The target is the transcription termination/antitermination protein NusG.

Target sequence: MSEEVGAKRWYAVHTYSGYENKVKKNLEKRVESMNMTEQIFRVVIPEEEETQVKDGKAKTTVKKTFPGYVLVELIMTDESWYVVRNTPGVTGFVGSAGAGSKPNPLLPEEVRFILKQMGLKEKTIDVELEVGEQVRIKSGPFANQVGEVQEIETDKFKLTVLVDMFGRETPVEVEFDQIEKL

Starting binder sequence: GPPETEEEYLLKHYYYLRFLIRARMFGKETGVYPSEEEEEEIRKKGESMTAEEFKEFLKEEAEKLKERYRNR

The predicted pose of the binder on its target:
Amino acid sequence: MSEEVGAKRWYAVHTYSGYENKVKKNLEKRVESMNMTEQIFRVVIPEEEETQVKDGKAKTTVKKTFPGYVLVELIMTDESWYVVRNTPGVTGFVGSAGAGSKPNPLLPEEVRFILKQMGLKEKTIDVELEVGEQVRIKSGPFANQVGEVQEIETDKFKLTVLVDMFGRETPVEVEFDQIEKL
Amino acid sequence: GPPETEEEYLLKHYYYLRFLIRARMFGKETGVYPSEEEEEEIRKKGESMTAEEFKEFLKEEAEKLKERYRNR
Repeated sequence: MSEEVGAKRWYAVHTYSGYENKVKKNLEKRVESMNMTEQIFRVVIPEEEETQVKDGKAKTTVKKTFPGYVLVELIMTDESWYVVRNTPGVTGFVGSAGAGSKPNPLLPEEVRFILKQMGLKEKTIDVELEVGEQVRIKSGPFANQVGEVQEIETDKFKLTVLVDMFGRETPVEVEFDQIEKL
Repeated sequence: GPPETEEEYLLKHYYYLRFLIRARMFGKETGVYPSEEEEEEIRKKGESMTAEEFKEFLKEEAEKLKERYRNR
């Protein structure tokens, strides 16, 4: 059977007030029990750590930044839609425009902002990289240096870039999100 | 007013959520944020609006944030 594989996208799911953690747990269990691991990937409750100093002591708490919403990374199909929609505590996907219509995904920059606030990063890079390509390092001690990709360890989300430092090539190990293609 | 469908309810939540995300992105750049109280008041006003009305209202609220920053 020839299938057109939809792109992974992030969707917002509305939950009953205070049910975000239960929805995440229940959905993750259903993904495993219903063999949906190739369609439903990450379930994220938007939150950030909040550090308070009281009497000279630092205390870190977690605050939900978008109460009542859970983000789900999935390939949207009738099956993935059904699994999520019928998870206890879910009231529905936000952004549905009519009966039977698919919900609108969040924009990539919106999701990136939320994940960055949480200290999370996307695990999969949509931009393909090959050995021999020129890239620029965006961060770290070698920021703004240009180099050639020498080795790619896709399973570890790392790559080695050869950076030319005044005629000496230096191998630098970086993560996928620390580089950009030229 | 007329009963709200589940569809319209969820569509309003989509507009509201995206407004919040964008307002906080703007706030990170500028230091100008809606307070939590302002965010809740905006949400509550949306309860009496259609999804189309709420969408337009949220555009106006976004412009007010930009204007607040410009007038600093």

All structures and effects described here are computed predictions, not measurements.

## Design 1

Q: What does Y14T+Y16W do to the binder's first helix?

A: The modelled interface improves. Tyr14 reached the target's Asn104 and Pro105; the smaller Thr14 stays against Val94 and Gly95 and hydrogen-bonds to the Gly95 backbone. Trp16 rests its broad ring on target Tyr69, which Tyr16 only grazed. Either substitution could be responsible, and both enter the baseline.

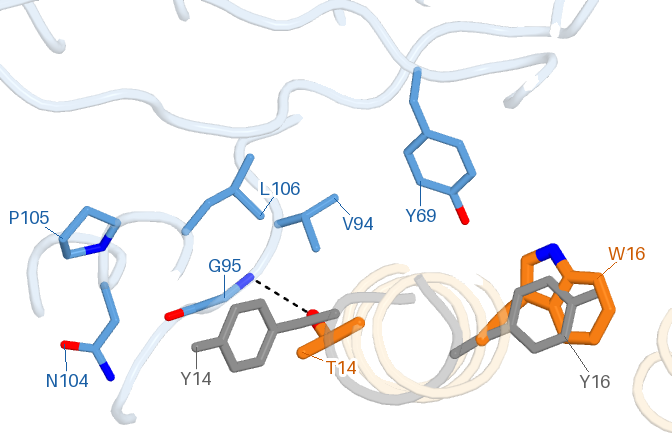
Y14T+Y16W near target Tyr69, Val94, Gly95 and Pro105, with old side chains gray, new ones orange and target residues blue. Here and below, any dashes link polar atoms that lie close in one sampled model; a bond that most other predictions lack is treated as absent in the text.

## Design 2

Q: How does L17Y+L20F fare, midway along that helix?

A: Predicted affinity falls sharply. Both leucines touched target Phe66, and Leu17 also met Tyr69. Tyr17 adds target Ala12, Val94 and Leu106, while Phe20 adds Thr65, whose backbone loses its hydrogen bond to binder Arg24. Despite the added contacts, the rings may crowd this hydrophobic patch.

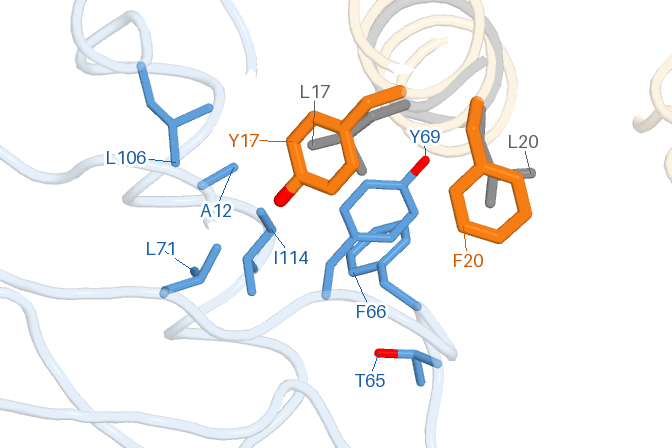
L17Y+L20F near target Ala12, Thr65, Phe66 and Tyr69.

## Design 3

Q: What follows from E7R+L17M?

A: The design ranks lower than the baseline. Binder residue 7 merely brushes a target loop, before and after. Met17 keeps Phe66 and Tyr69 on the target and adds Ala12 and Val94. No lost contact explains the result, though flexible methionine may fit less well than leucine.

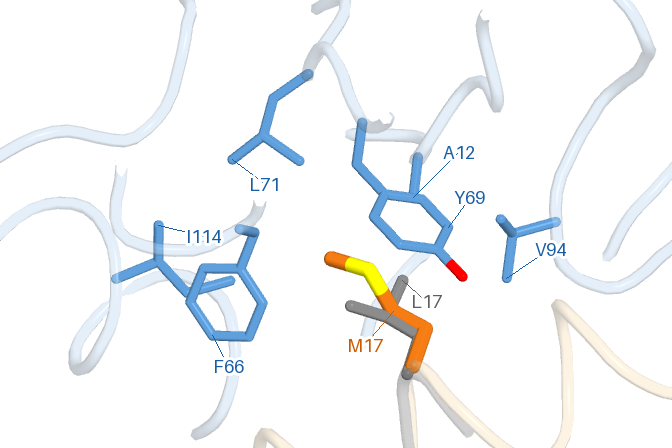
L17M near target Ala12, Phe66, Tyr69 and Val94.

## Design 4

Q: What is the effect of Y9P+L17N?

A: It is predicted to bind much worse, and the binder cannot be placed reliably. Tyr9 lay against target His14, and Leu17 against Phe66 and Tyr69. Proline can disrupt a helix and polar asparagine poorly suits an aromatic patch, so either could be at fault.

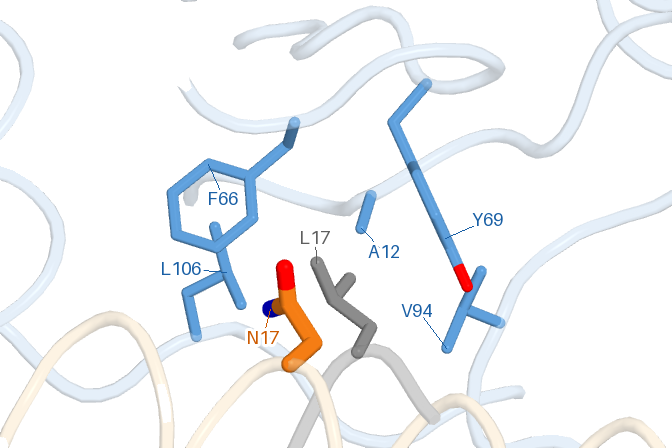
L17N near target Phe66, Tyr69 and Val94.

## Design 5

Q: Where does L10S+R22M rank?

A: It scores below the baseline. Ser10 trades leucine's contact with target Gly92 for a hydrogen bond to the Phe93 backbone. Neutral Met22 loses arginine's salt bridge to target Glu110. The new polar contact apparently cannot offset the losses.

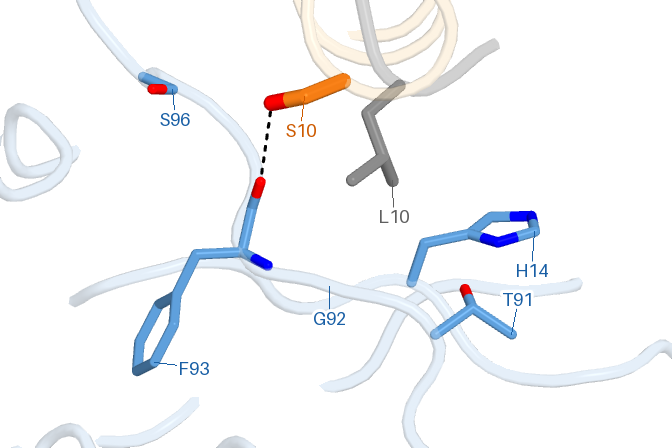
L10S near target Gly92 and Phe93.

## Design 6

Q: What happens with R24Q+M25K, late in the first helix?

A: The modelled interface deteriorates greatly. Gln24 still touches target Phe66 and Phe113 but lacks arginine's hydrogen bond to the Thr65 backbone. Lys25 keeps Phe113 and forms a salt bridge with Glu109, yet gives up methionine's packing against Glu109 and Glu110. Those lost contacts may matter more than the new charge pair.

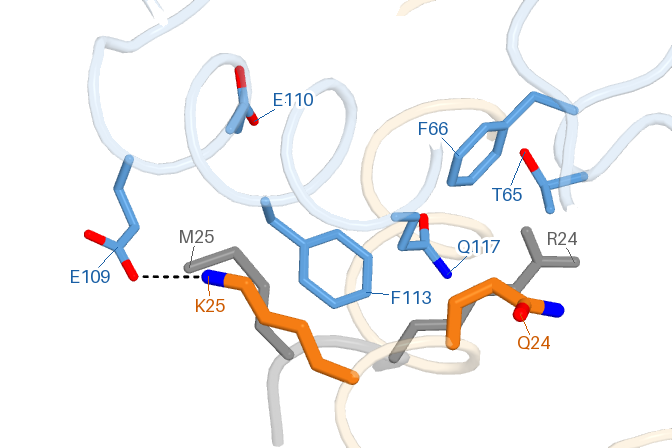
R24Q+M25K near target Thr65, Phe66, Glu109 and Phe113.

## Design 7

Q: How does E6L+L10H compare, early in the helix?

A: Predicted affinity falls. Leu6 cannot make glutamate's salt bridge to target Arg85. His10 stays beside target Gly92 and hydrogen-bonds to the Thr91 backbone, while binder His13 loses a backbone hydrogen bond with target Tyr69. That loss also accompanied Ser10, hinting that polar residues here shift the fit.

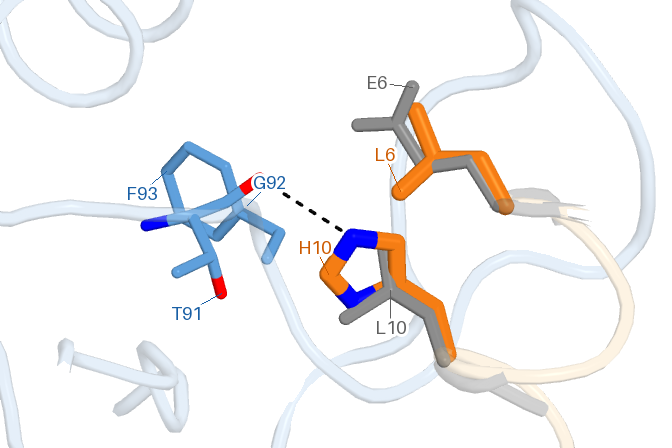
E6L+L10H near target Thr91 and Gly92, with the old binder superimposed on the new pose.

## Design 8

Q: What does E37K do in the binder's second helix?

A: The design scores about level with the baseline. Neither glutamate nor lysine holds a lasting contact with the target, which probably explains why reversing the charge matters little. The substitution is not kept.

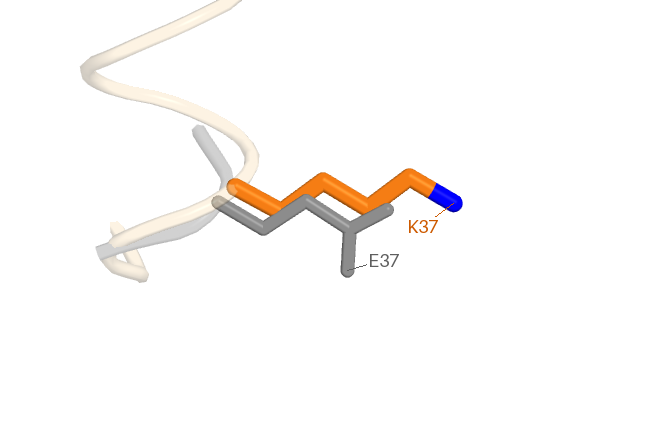
E37K, with no target residue close enough to show.

## Design 9

Q: What comes of R18K in the first helix?

A: Predicted affinity rises. Lys18 preserves arginine's salt bridge to target Glu110 and also lies against that side chain. Binder Leu17 gains contact with target Val94, and binder Arg22 settles against Glu110. The slimmer lysine may let the helix seat more closely. R18K joins the baseline.

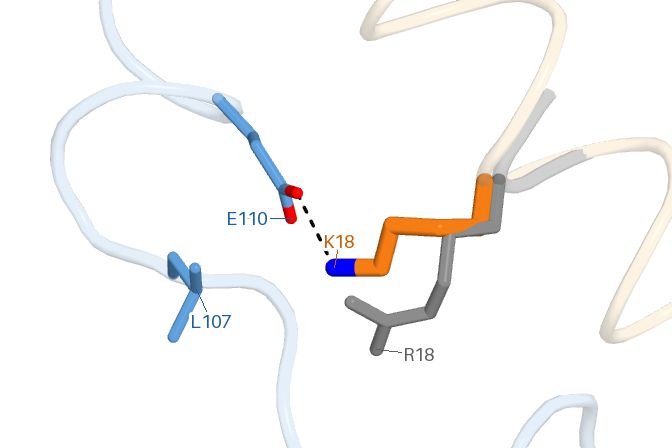
R18K near target Leu107 and Glu110.

## Design 10

Q: How does L11I+M25R turn out?

A: It is predicted to bind worse. Leu11 and Ile11 both only skim target Ser96. Arg25 keeps target Glu109 and Phe113 but loses Glu110, and binder Arg22 loses its salt bridges to both glutamates. Another positive charge may disturb that network, although Ile11 could contribute too.

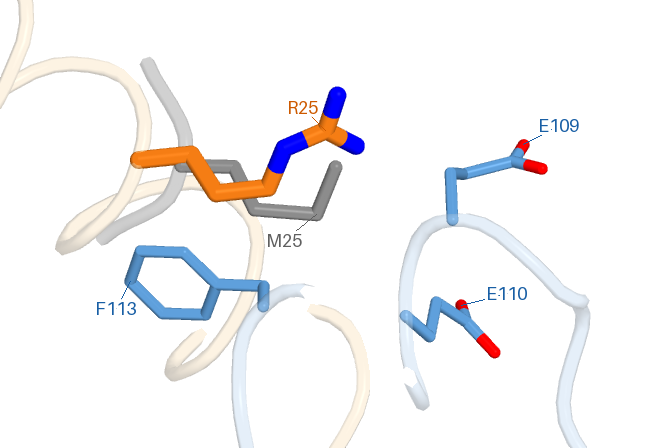
M25R near target Glu109, Glu110 and Phe113.

## Design 11

Q: What is the result of H13F+I21W?

A: The design ranks far lower, with no trustworthy binding arrangement. His13 hydrogen-bonded to target His14 and Tyr69, which phenylalanine's side chain cannot do. Ile21 fitted among target Phe66, Glu110 and Ile114, where tryptophan may be too bulky. Their separate effects are unknown.

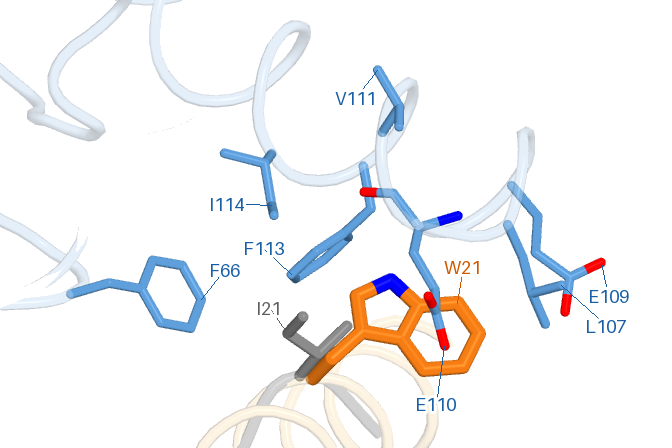
I21W near target Phe66, Glu110 and Ile114, with the variant superimposed on the earlier design's pose.

## Design 12

Q: What does E37K do now that the binder carries Lys18?

A: Predicted affinity is essentially unchanged, and the baseline stands. Residue 37 again stays clear of the target. The salt bridge from binder Glu6 to target Arg85 disappears without evident cost, suggesting it is dispensable.

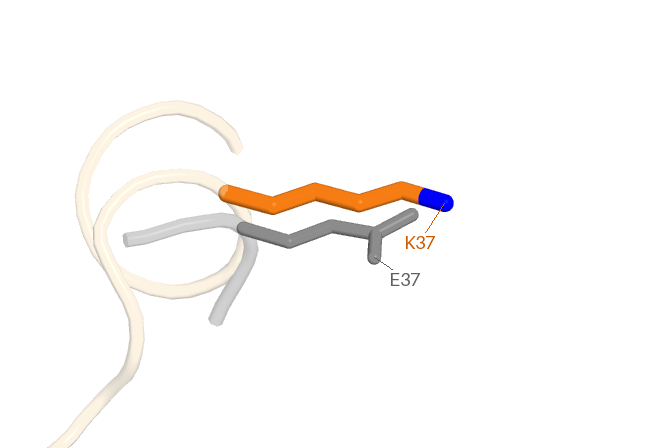
E37K, with no target residue within drawing range.

## Design 13

Q: How does R22M fare alone?

A: The modelled interface deteriorates. Arg22 formed salt bridges with target Glu109 and Glu110, whereas Met22 engages neither. This isolates one substitution from design 5 and suggests that the acidic target helix favors a positive charge here.

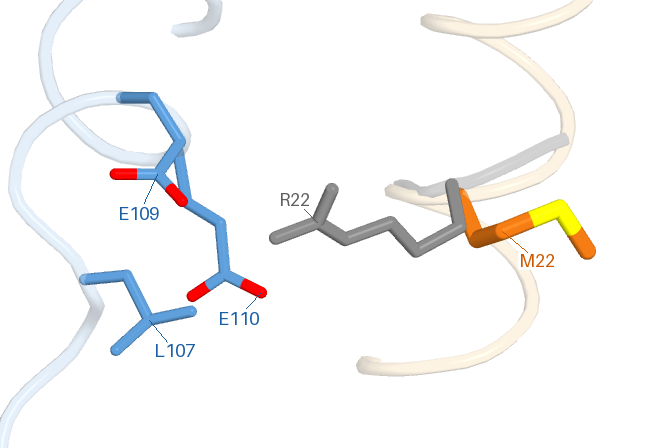
R22M near target Glu109 and Glu110.

## Design 14

Q: What is the effect of E7Y?

A: It ranks about the same and is not adopted. Glu7 grazed the target loop from Ala97 to Ala99; Tyr7 hydrogen-bonds to the Ala97 backbone and leans on Gly98. Meanwhile binder Leu17 loses target Val94, so these peripheral gains may be small or offset.

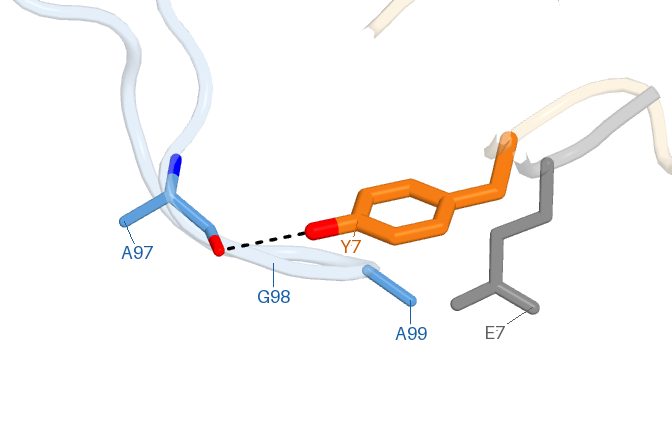
E7Y near target Ala97, Gly98 and Ala99.

## Design 15

Q: What happens with K28D+P34L?

A: The modelled interface holds steady, and neither substitution is kept. Asp28, late in the first helix, touches target Phe113 as lysine did, so that contact seems indifferent to charge. Binder loop residue 34 stays off the interface in both forms.

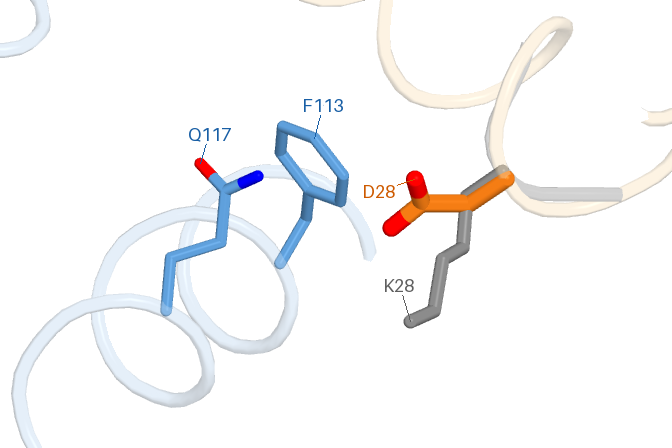
K28D near target Phe113 and Gln117.

## Design 16

Q: Where does T14I rank?

A: It scores far below the baseline. Ile14 still touches target Val94 and Gly95 but has no hydroxyl to bond with the Gly95 backbone. Binder Trp16 also loses target Tyr69, and Arg24 loses Phe66. Threonine's hydrogen bond probably helps position the helix, much as Tyr14 bonded to the target backbone at Pro105.

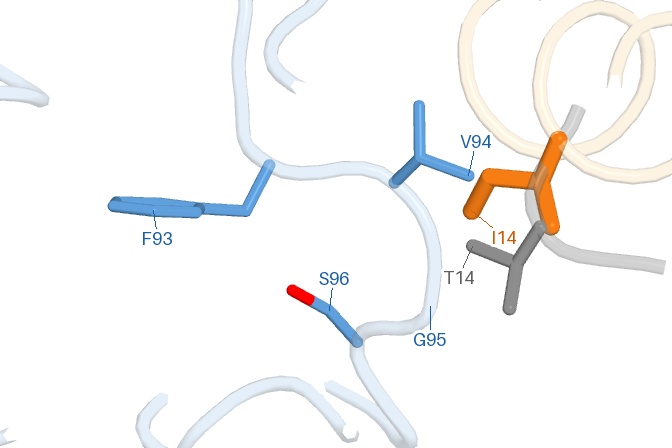
T14I near target Val94 and Gly95.

## Design 17

Q: What follows from K28D+E37K?

A: It is predicted to bind about as well as the baseline, which stays. Asp28 retains target Phe113, and Lys37 finds no partner on the target. Both positions again appear to tolerate charge reversal.

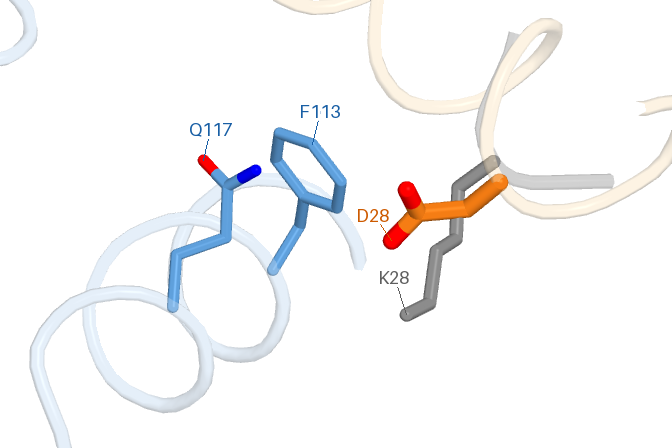
K28D beside target Phe113 and Gln117.

## Design 18

Q: How does K18R+I21Y compare?

A: Predicted affinity falls steeply, and the binder's placement becomes uncertain. Lys18 paired with target Glu110, and Ile21 nestled against Phe66, Glu110 and Ile114. Earlier designs docked with Arg18, so the bulky Tyr21 is the likelier cause, though reverting to arginine may add to the decline.

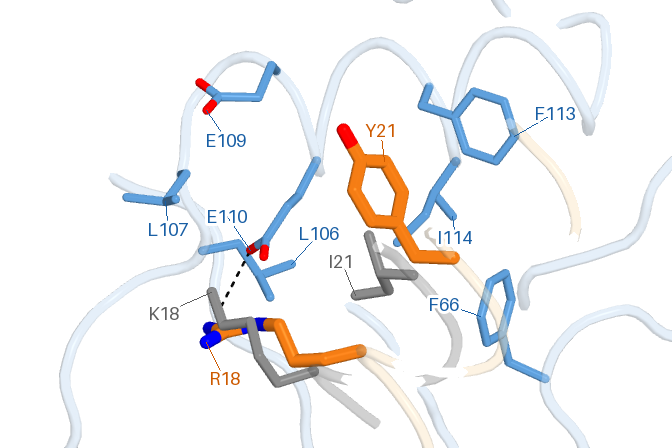
K18R+I21Y near target Phe66, Glu110 and Ile114.

## What the predictions favor

The best design carries Y14T+Y16W+R18K and is predicted to bind better than the starting binder, with a confidently modelled interface.

Final binder sequence: GPPETEEEYLLKHTYWLKFLIRARMFGKETGVYPSEEEEEEIRKKGESMTAEEFKEFLKEEAEKLKERYRNR

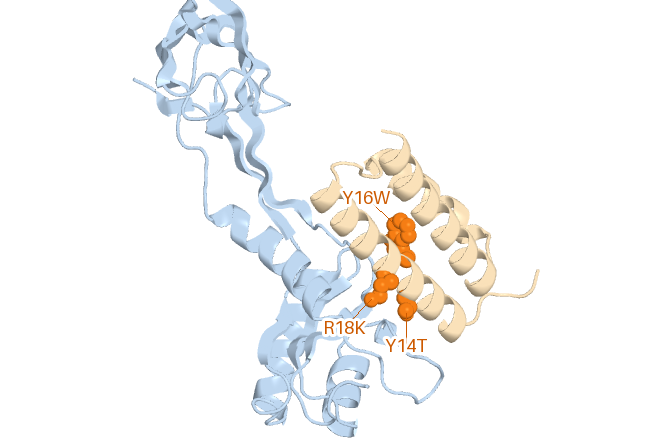
The final complex, with the target pale blue, the binder pale orange and side chains changed from the start as orange spheres.

The binder's first helix carries nearly all of the interface. At its center, the predictions favor moderately sized aliphatic residues, Leu17, Leu20 and Ile21, against target Phe66. Every design replacing one of them ranks lower, although each also carries a second substitution. Nearby, His13 and Trp16 meet target Tyr69, and position 14 favors threonine, whose hydroxyl bonds to the Gly95 backbone.

Facing target Glu109 and Glu110, the predictions favor positive charges at Lys18 and Arg22, each supported by a single substitution. Paired substitutions more tentatively support keeping Leu10 beside target Gly92, Arg24 for its bond to the Thr65 backbone, and uncharged Met25 against Phe113.

Binder positions 7, 28, 34 and 37 accept some changes with little effect. The changes to avoid are losing the hydrogen bond at 14 or the charge at 22 and, less certainly, placing large rings at 17, 20 or 21, a positive charge at 25, or proline within the helix. Extra contacts alone do not ensure higher predicted affinity.